# Substitutions in a nanobody against an Imm33-like protein

The target is a bacterial Imm33-like domain-containing protein.

Target sequence: MTTDQRLIANRFSVDPVPPCEGAEIGVARNVRDDLWPVNGMRHPVTDGVAGWYIWAGETLSNASDFFVPLHVRHLREWCPVVFPYLALPPGWRFLLAPGYEDVWYDGDLLRPGIE

Starting nanobody, numbered sequentially along the chain: EVQLVESGGGLVQPGGSLRLSCAASGFNVFFYNMYWVRQAPGKGLEWVSEIKPPVFELKYADSVEGRFTISRDNAKNTLYLQMNSLRPEDTAVYYCAKGNDPGDDDDDDLESRGQGTLVTVSS

Co-folded model of the target and the binder:
């Protein structure tokens, strides 16, 4: 776990859950397009899956290929700004923009889809 | 190799319930839109339900809304369809399908689906 990840976990008073570097996350390719805000949400961790979904912009695309799996170790190249936040535990979300940070808990992420 | 194996079908009386399962291998269900579709005797494929990232948004065909529930268990890499208040018109072979993917490519649309499991709703 990096120093920056520890500092973020301390700032929001959470027990950090650092992702395994070989695990995968869901990431939209548009994180590479200099778009803001950059959004993250974390579902429960399972084997080989770090639980994160990360995308750029204010709206989600309906395209079925909007998200792609990416190993955590490659995220430093694709979207380094989110890396300090990756140890936030399941249920946590962030929204980042220049000079702006919003980090909050969303317990709905920890429940199975129901309807 | 992508594989989807449906199970849980059977013969049930009207008003009954069944739970279908879809065991996935060769990919992780966390990353994809996942679907249930069905084919009644002599008919084409009918979309039934879907669950999609990033918040696991659920959608249902009007004919099943309120009676069927789609879910996934990411730890088991498995998709489910809970079917309640079954009617004779629900009689069909049910398939799970991996969504239009790919990472990006359209030719993988619903072609990644299993062999199906038969549900017969009859008195």
């Amino acid at each position: 776990m990096t120093t920056d990840q520890r500092l973020i976990a301390n700032r929001f008073s959470v027990d950090p859950v650092p992702p395994c570097e070989g695990a995968e996350i869901g990431v939209a390719r548009n994180v590479r397009d200099d778009l803001w805000p950059v959004n993250g949400m974390r579902h429960p961790v399972t084997d080989g899956v770090a639980g994160w979904y990360i995308w750029a912009g204010e709206t989600l695309s309906n395209a079925s290929d909007f998200f792609v799996p990416l190993h955590v170790r490659h995220l430093r190249e694709w979207c380094p700004v989110v890396f300090p936040y990756l140890a936030l535990p399941p249920g946590w979300r962030f929204l980042l923009a220049p000079g702006y940070e919003d980090v909050w808990y969303d317990g709905d992420l920890l429940r199975p889809g129901i309807e | 190799e992508v594989q989807l194996v449906e199970s849980g079908g059977g013969l049930v009386q009207p008003g009954g319930s069944l739970r279908l399962s879809c065991a996935a291998s060769g990919f992780n269900v966390f990353f994809y839109n996942m679907y249930w579709v069905r084919q009644a005797p002599g008919k084409g494929l009918e979309w039934v339900s879907e669950i999609k990232p990033p918040v696991f948004e659920l959608k249902y065909a009007d004919s099943v809304e309120g009676r069927f529930t789609i879910s996934r268990d990411n730890a088991k890499n498995t998709l489910y369809l809970q079917m309640n208040s079954l009617r004779p018109e629900d009689t069909a072979v049910y398939y799970c399908a991996k969504g239009n993917d790919p990472g990006d490519d359209d030719d993988d649309d619903l072609e990644s689906r299993g062999q199906g499991t038969l549900v017969t709703v009859s008195s």

All structures and effects described here come from computation, and none was measured experimentally.

## Step 1

Binder V55, in CDR2, rests against target M41. What does V to L at position 55 do?

The variant is a better predicted binder and becomes the running best. L55 still touches M41, and its longer hydrophobic side chain probably fits the methionine more closely.

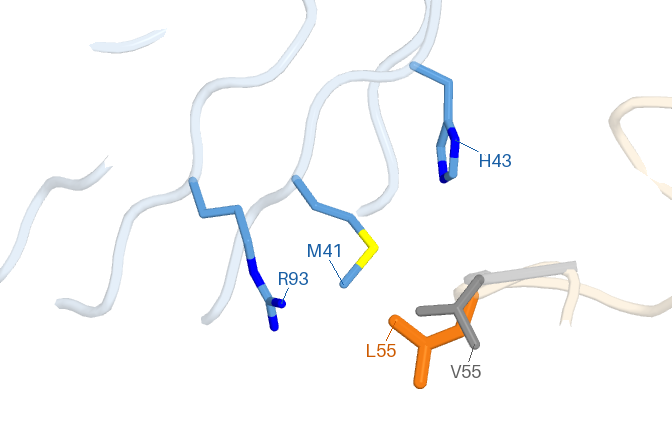
V to L at position 55 near target M41, H43 and R93, with the old side chain gray, the new one orange and target residues blue. Here and below, any dashes link polar atoms that lie close in one sampled model; the discussion ignores those that don't recur across predictions.

## Step 2

Binder L58 lies against target G113, I114 and E115, while D107 in CDR3 has no lasting contact. How do L to F at position 58 and D to E at position 107 fare?

They are expected to reduce affinity greatly and are dropped. F58 only grazes E115, and E107 stays free. Binder P53 and P54 gain contacts, but the rigid ring may suit the target's tail less well than leucine.

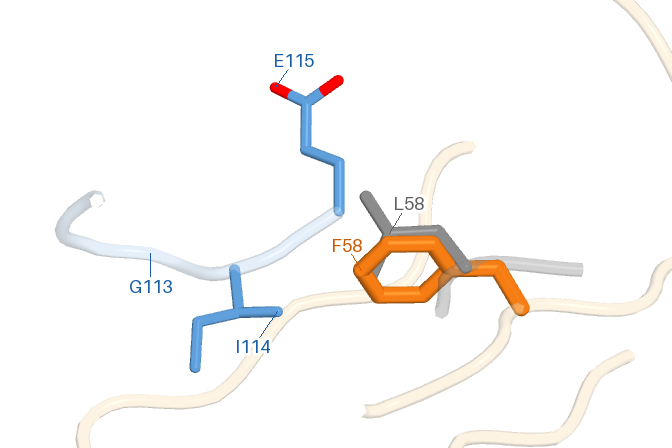
L to F at position 58, beside target G113, I114 and E115.

## Step 3

Binder P54 nestles among target Y53, W55, L60 and F67, its backbone hydrogen-bonded to H43. Binder F56 touches H43 and Y53. What follows from P to K at position 54 and F to I at position 56?

The pair underperforms badly in silico and is discarded. No reliable bound arrangement emerges, plausibly because a charged lysine is costly to bury among hydrophobic residues.

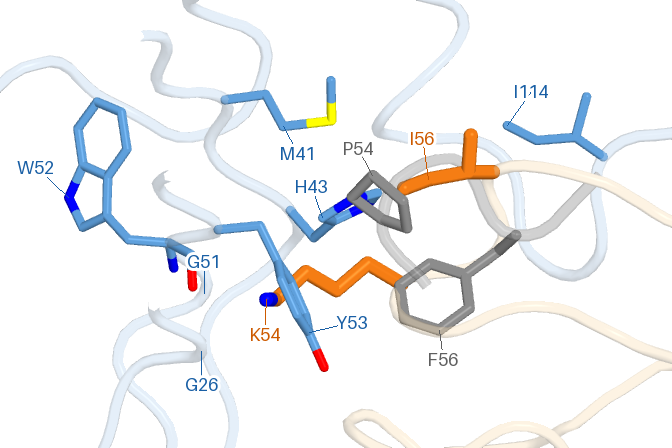
P to K at position 54 and F to I at position 56, overlaid on the earlier pose near target M41, H43 and Y53.

## Step 4

The target pocket around binder P54 is largely aromatic. What happens with P to F at position 54 alone?

The result is a far poorer predicted binder, so proline stays. The nanobody cannot be placed with confidence, suggesting that hydrophobicity is not enough and that proline's compact shape or constrained backbone matters.

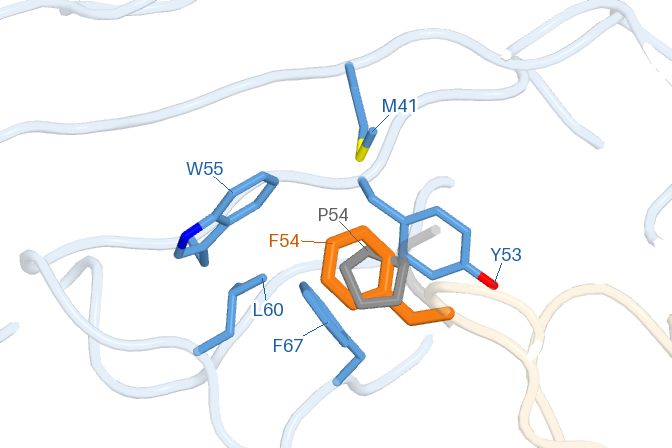
P to F at position 54, among target Y53, W55, L60 and F67.

## Step 5

Binder F30 touches target H43, V49, G51 and Y53. Binder K52 grazes target N62, P53 meets target Y53, and P102 meets target V68. What comes of F to Q at position 30, K to S at position 52, P to W at position 53 and P to F at position 102?

This set is expected to reduce affinity sharply and is not kept. Its binding geometry is uncertain. Losing the F30 ring or crowding position 53 could be responsible, but neither is tested alone.

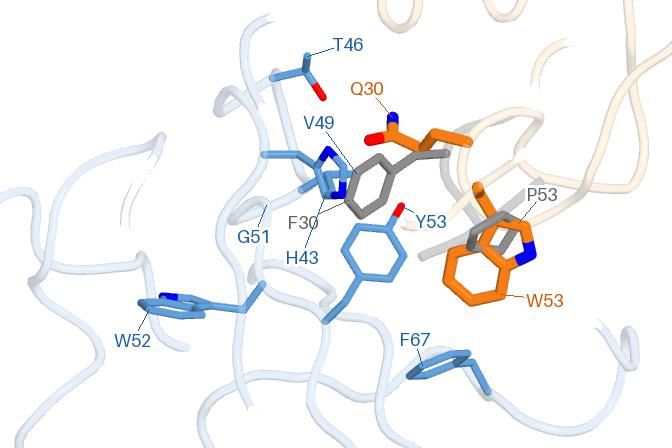
F to Q at position 30 and P to W at position 53, near target H43, V49 and Y53.

## Step 6

Binder D105, in CDR3, has no regular partner on the target. Does D to G at position 105 matter?

Predicted affinity is essentially unchanged, and the running best stands. Glycine makes no stable contact either, so the acidic side chain appears dispensable.

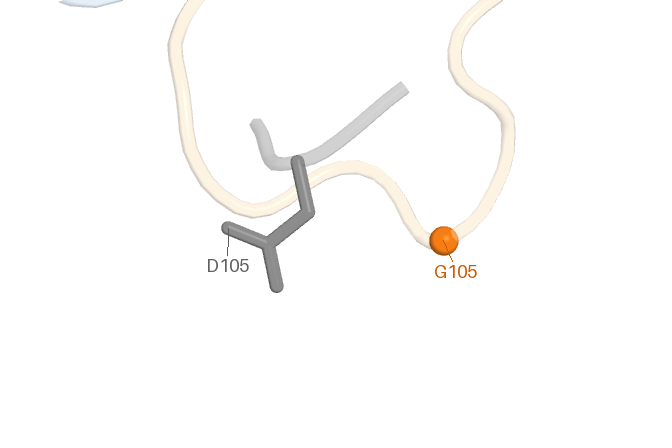
D to G at position 105, with the old binder overlaid on the new pose.

## Step 7

Binder F31 covers target E24, I25, G26, V49 and P69, and L55 meets target M41. Binder Y32 and N100 brush target P69 and S64, respectively. What is the effect of F to I at position 31, Y to V at position 32, L to D at position 55 and N to F at position 100?

In silico, the variant underperforms by a wide margin and is set aside. The nanobody shifts: I31 sits on target F67, V68 and P69, F100 meets target S64 and D65, and F30 loses H43 and G51. Removing an aromatic anchor and placing a charge beside M41 may both contribute.

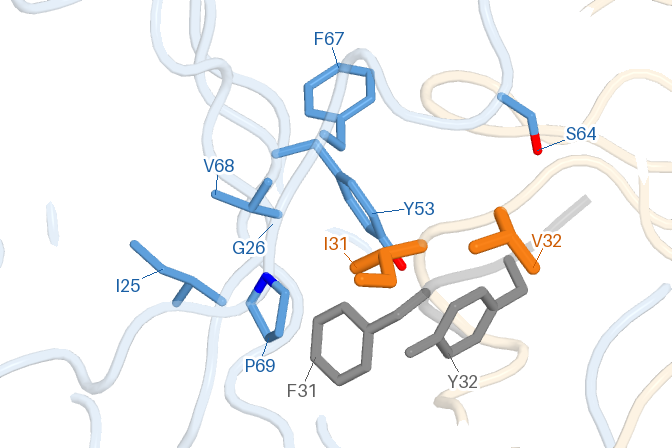
F to I at position 31 and Y to V at position 32, near target I25, S64, F67 and P69.

## Step 8

Binder P54 occupies the hydrophobic pocket, with F56 against target H43 and Y53. How does P to E at position 54 work with F to I at position 56?

They give a much poorer predicted binder, and neither is retained. E54 stays in the pocket but loses target W55 and the hydrogen bond to H43, while I56 turns to target M41 and L60. Burying a carboxylate is a likely cost.

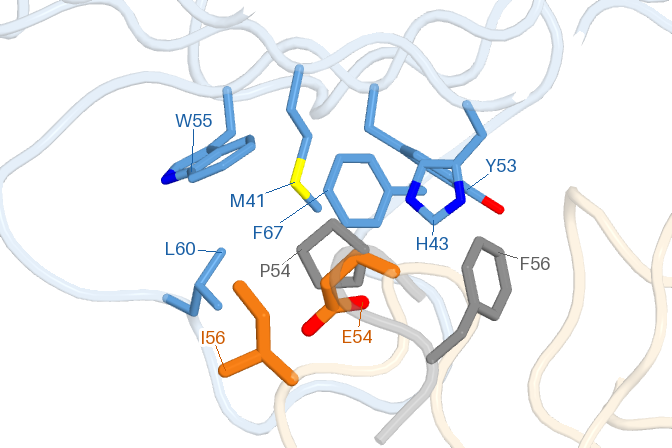
P to E at position 54 and F to I at position 56, near target M41, H43, W55 and L60.

## Step 9

Binder F31 covers the patch around target I25, P54 and F56 both touch target Y53, and D107 is free. What about F to H at position 31, P to G at position 54, F to L at position 56 and D to E at position 107?

A large reduction in affinity is expected, so the running best is unchanged. No dependable complex is predicted. Histidine's polarity and glycine's flexibility could loosen two anchors at once.

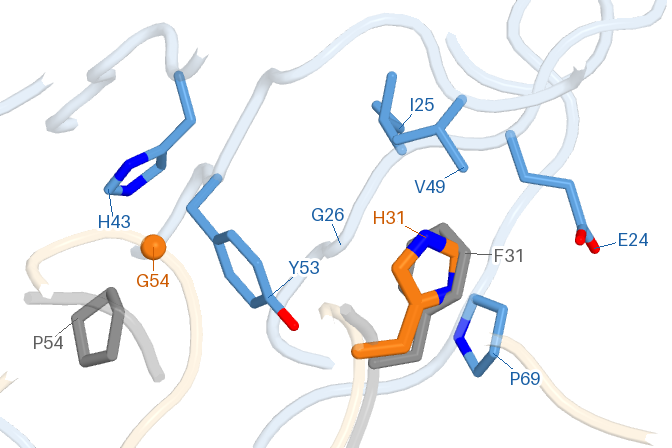
F to H at position 31 and P to G at position 54, overlaid on the earlier pose near target I25, H43, Y53 and P69.

## Step 10

Binder K52 and D104 skim target N62 and S64, respectively, P102 touches target V68, and D105 is free. What results from K to I at position 52, P to N at position 102, and D to G at positions 104 and 105?

The combination outperforms the running best in silico and replaces it. I52 still skims N62, and the other new residues make no lasting contact. However, binder N33 now touches S64 and hydrogen-bonds to the N62 backbone, while the backbone of binder N100 bonds to S64. A more flexible, less acidic CDR3 may help these neighbours settle, though no single substitution can be credited.

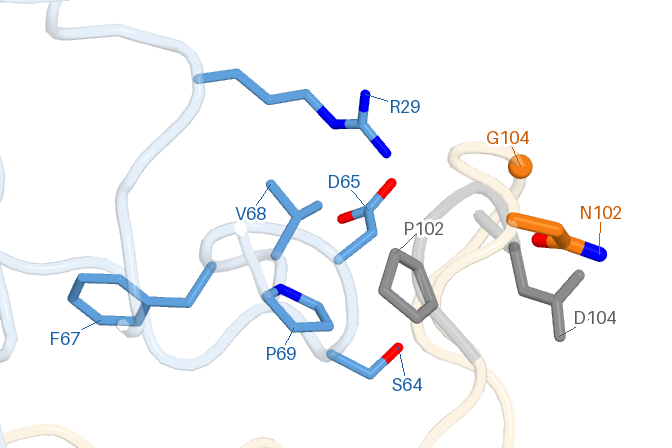
P to N at position 102 and D to G at position 104, near target S64, D65 and V68.

## Step 11

Binder Y35 has no stable contact, L58 lightly touches the target's tail, G99 grazes target S64, and N100 bonds to that serine. How does the design respond to Y to F at position 35, L to F at position 58, G to L at position 99 and N to Y at position 100?

It becomes a far poorer predicted binder, and the set is dropped. L99 rests on S64, but F58 and Y100 disengage, and binder G103 loses its backbone hydrogen bond to target D65. Added bulk may distort CDR3.

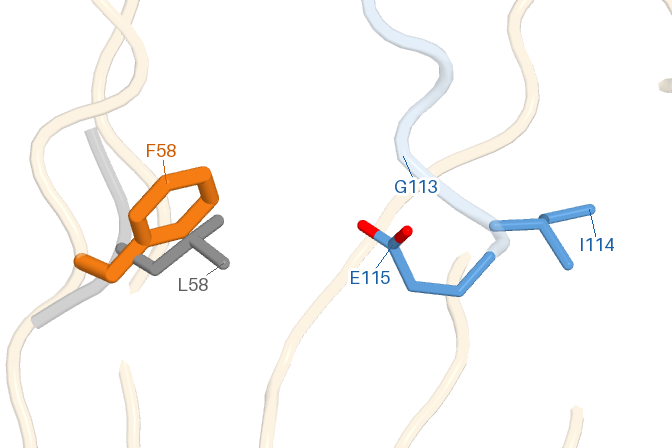
L to F at position 58, with target G113, I114 and E115.

## Step 12

Binder F31 and P54 sit in their hydrophobic sites, I52 brushes target N62, and N100 bonds to target S64. What do F to Q at position 31, I to Y at position 52, P to L at position 54 and N to L at position 100 produce?

The variant underperforms severely in silico and is rejected. With no trustworthy placement, the cause is unclear, although positions 31 and 54 have the most contact to lose.

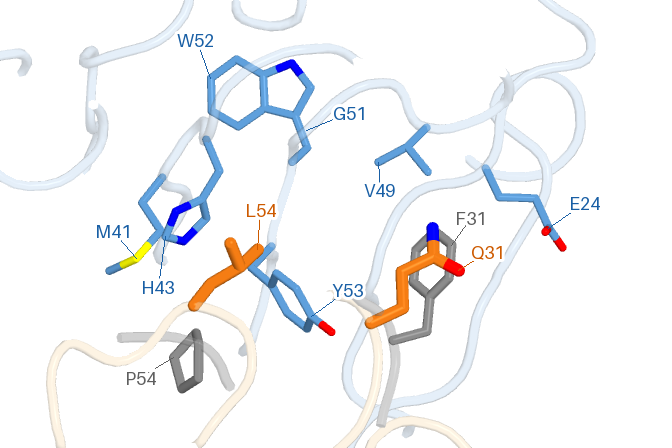
P to L at position 54 and F to Q at position 31, overlaid on the earlier pose near target E24, H43, V49 and Y53.

## Step 13

Binder N100 hydrogen-bonds through its backbone to target S64. What does N to A at position 100 change?

The two designs perform about equally in silico, and asparagine is retained. A100 makes the same backbone bond, which probably explains why the side chain matters little.

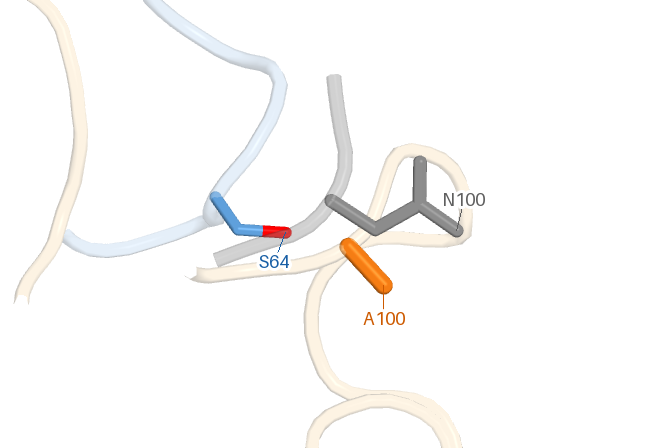
N to A at position 100, beside target S64.

## Step 14

Binder P54 contacts target H43, Y53, W55, L60 and F67. How does P to L at position 54 fare by itself?

It is expected to reduce affinity drastically and is not adopted. No convincing bound structure is found. As with phenylalanine, a larger nonpolar side chain seems unable to stand in for proline's small, rigid ring.

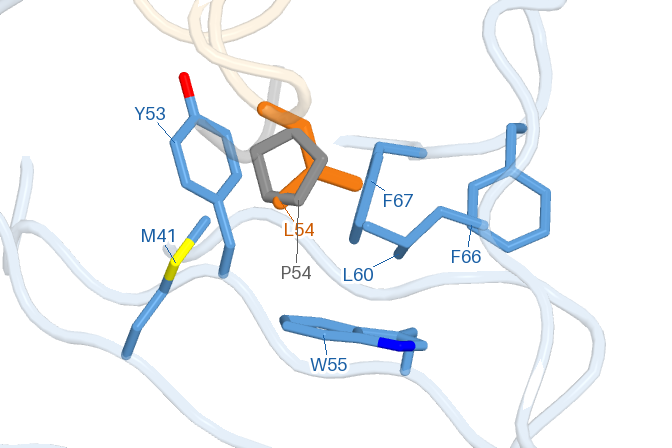
P to L at position 54, among target Y53, W55, L60 and F67.

## Step 15

Binder N28 grazes target D47 and V49, Y32 touches target P69, F56 meets target H43 and Y53, and N100 bonds to target S64. What follows from N to I at position 28, Y to W at position 32, F to N at position 56 and N to Q at position 100?

This is a much poorer predicted binder, and it is discarded. I28 rests on V49, W32 and Q100 preserve the earlier contacts, and N56 only brushes H43. Binder G103 loses its bond to target D65, so altered loop geometry may contribute, but the responsible substitution is unknown.

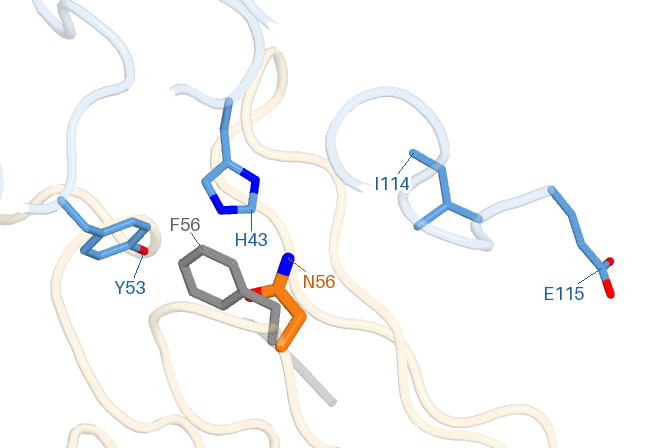
F to N at position 56, near target H43, Y53, I114 and E115.

## Step 16

Binder E57, in CDR2, makes no persistent contact. What is the effect of E to T at position 57?

Affinity is expected to stay about the same, and the running best remains. T57 also has no target partner, consistent with a tolerant position.

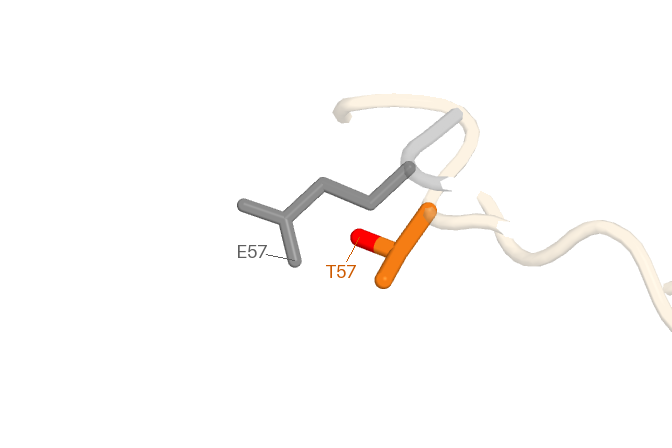
E to T at position 57 of the binder.

## Step 17

Binder I52 skims target N62, while binder V29, D108 and E111 have no stable contacts. What happens with V to I at position 29, I to G at position 52, D to G at position 108 and E to D at position 111?

Together they underperform heavily in silico and are left behind. None of the new residues engages the target, and binder P54 loses target W55. The contacts hardly explain so large an effect, though glycine might slacken CDR2.

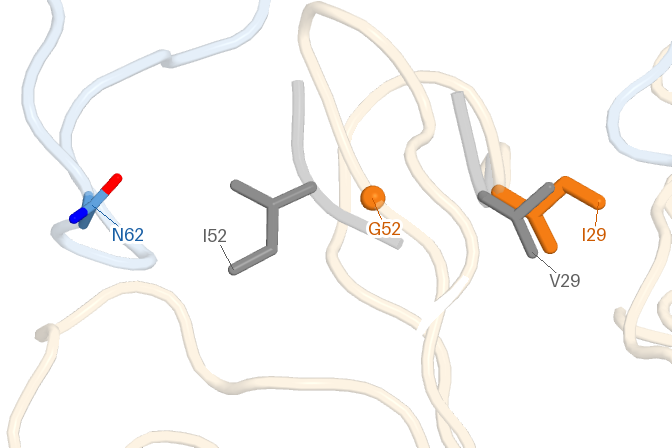
I to G at position 52 and V to I at position 29, with target N62.

## Step 18

Binder F56 lies against target H43 and Y53, and binder E57 is free. What comes of F to P at position 56 and E to T at position 57?

The pair is expected to enhance affinity and is carried forward. Neither new residue holds a target contact, but binder N28 settles on target V49, F30 gains target W52, and framework R72 hydrogen-bonds to target Y53. Since T57 alone made little difference, proline is the likelier cause, perhaps by shaping CDR2 in a way that isoleucine, leucine and asparagine cannot.

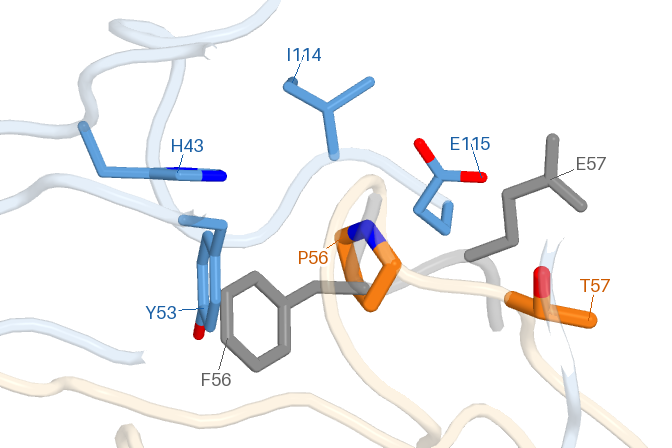
F to P at position 56 and E to T at position 57, near target H43, Y53, I114 and E115.

## What this target wants from a binder

The best design overall is: EVQLVESGGGLVQPGGSLRLSCAASGFNVFFYNMYWVRQAPGKGLEWVSEIIPPLPTLKYADSVEGRFTISRDNAKNTLYLQMNSLRPEDTAVYYCAKGNDNGGGDDDDLESRGQGTLVTVSS

It carries I52, L55, P56, T57, N102, G104 and G105. It is a far better predicted binder than the starting nanobody, with a confidently modelled interface.

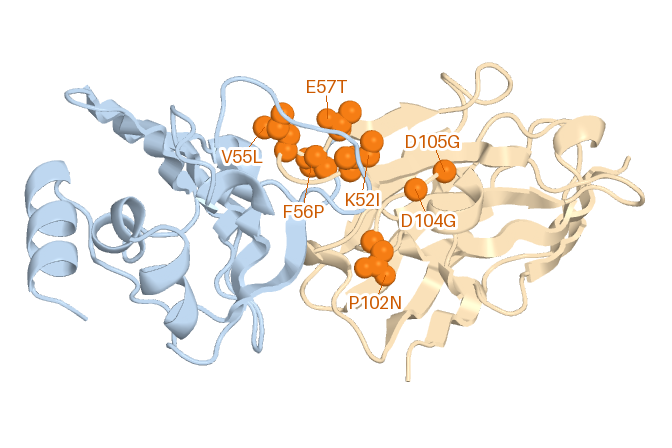
The whole final complex, with the target pale blue, the binder pale orange and side chains that differ from the start as orange spheres.

The predictions favor a hydrophobic core built from CDR1 and CDR2. Binder P54 is the clearest requirement, fitting among target M41, Y53, W55, L60 and F67 while its backbone bonds to H43. Beside it, binder P53 touches Y53 and F67, and leucine at 55 suits M41 better than valine. The binder's aromatic F30 and F31 cover the surfaces around target V49 and P69, although they were only replaced alongside other residues.

Around that core, the predictions favor hydrogen bonds from binder N33, N100 and G103 to target N62, S64 and D65, and from binder R72 to target Y53. Loop shape appears to matter too: proline at 56 and a glycine-rich CDR3 belong to the best design, though the substituted residues there make no lasting contact.

The predictions argue against charged or larger residues at binder position 54. Less certainly, because the evidence comes from combined substitutions, they disfavor replacing F30 or F31, aspartate at 55, phenylalanine at 58, glycine at 52, and bulky residues at 99 and 100.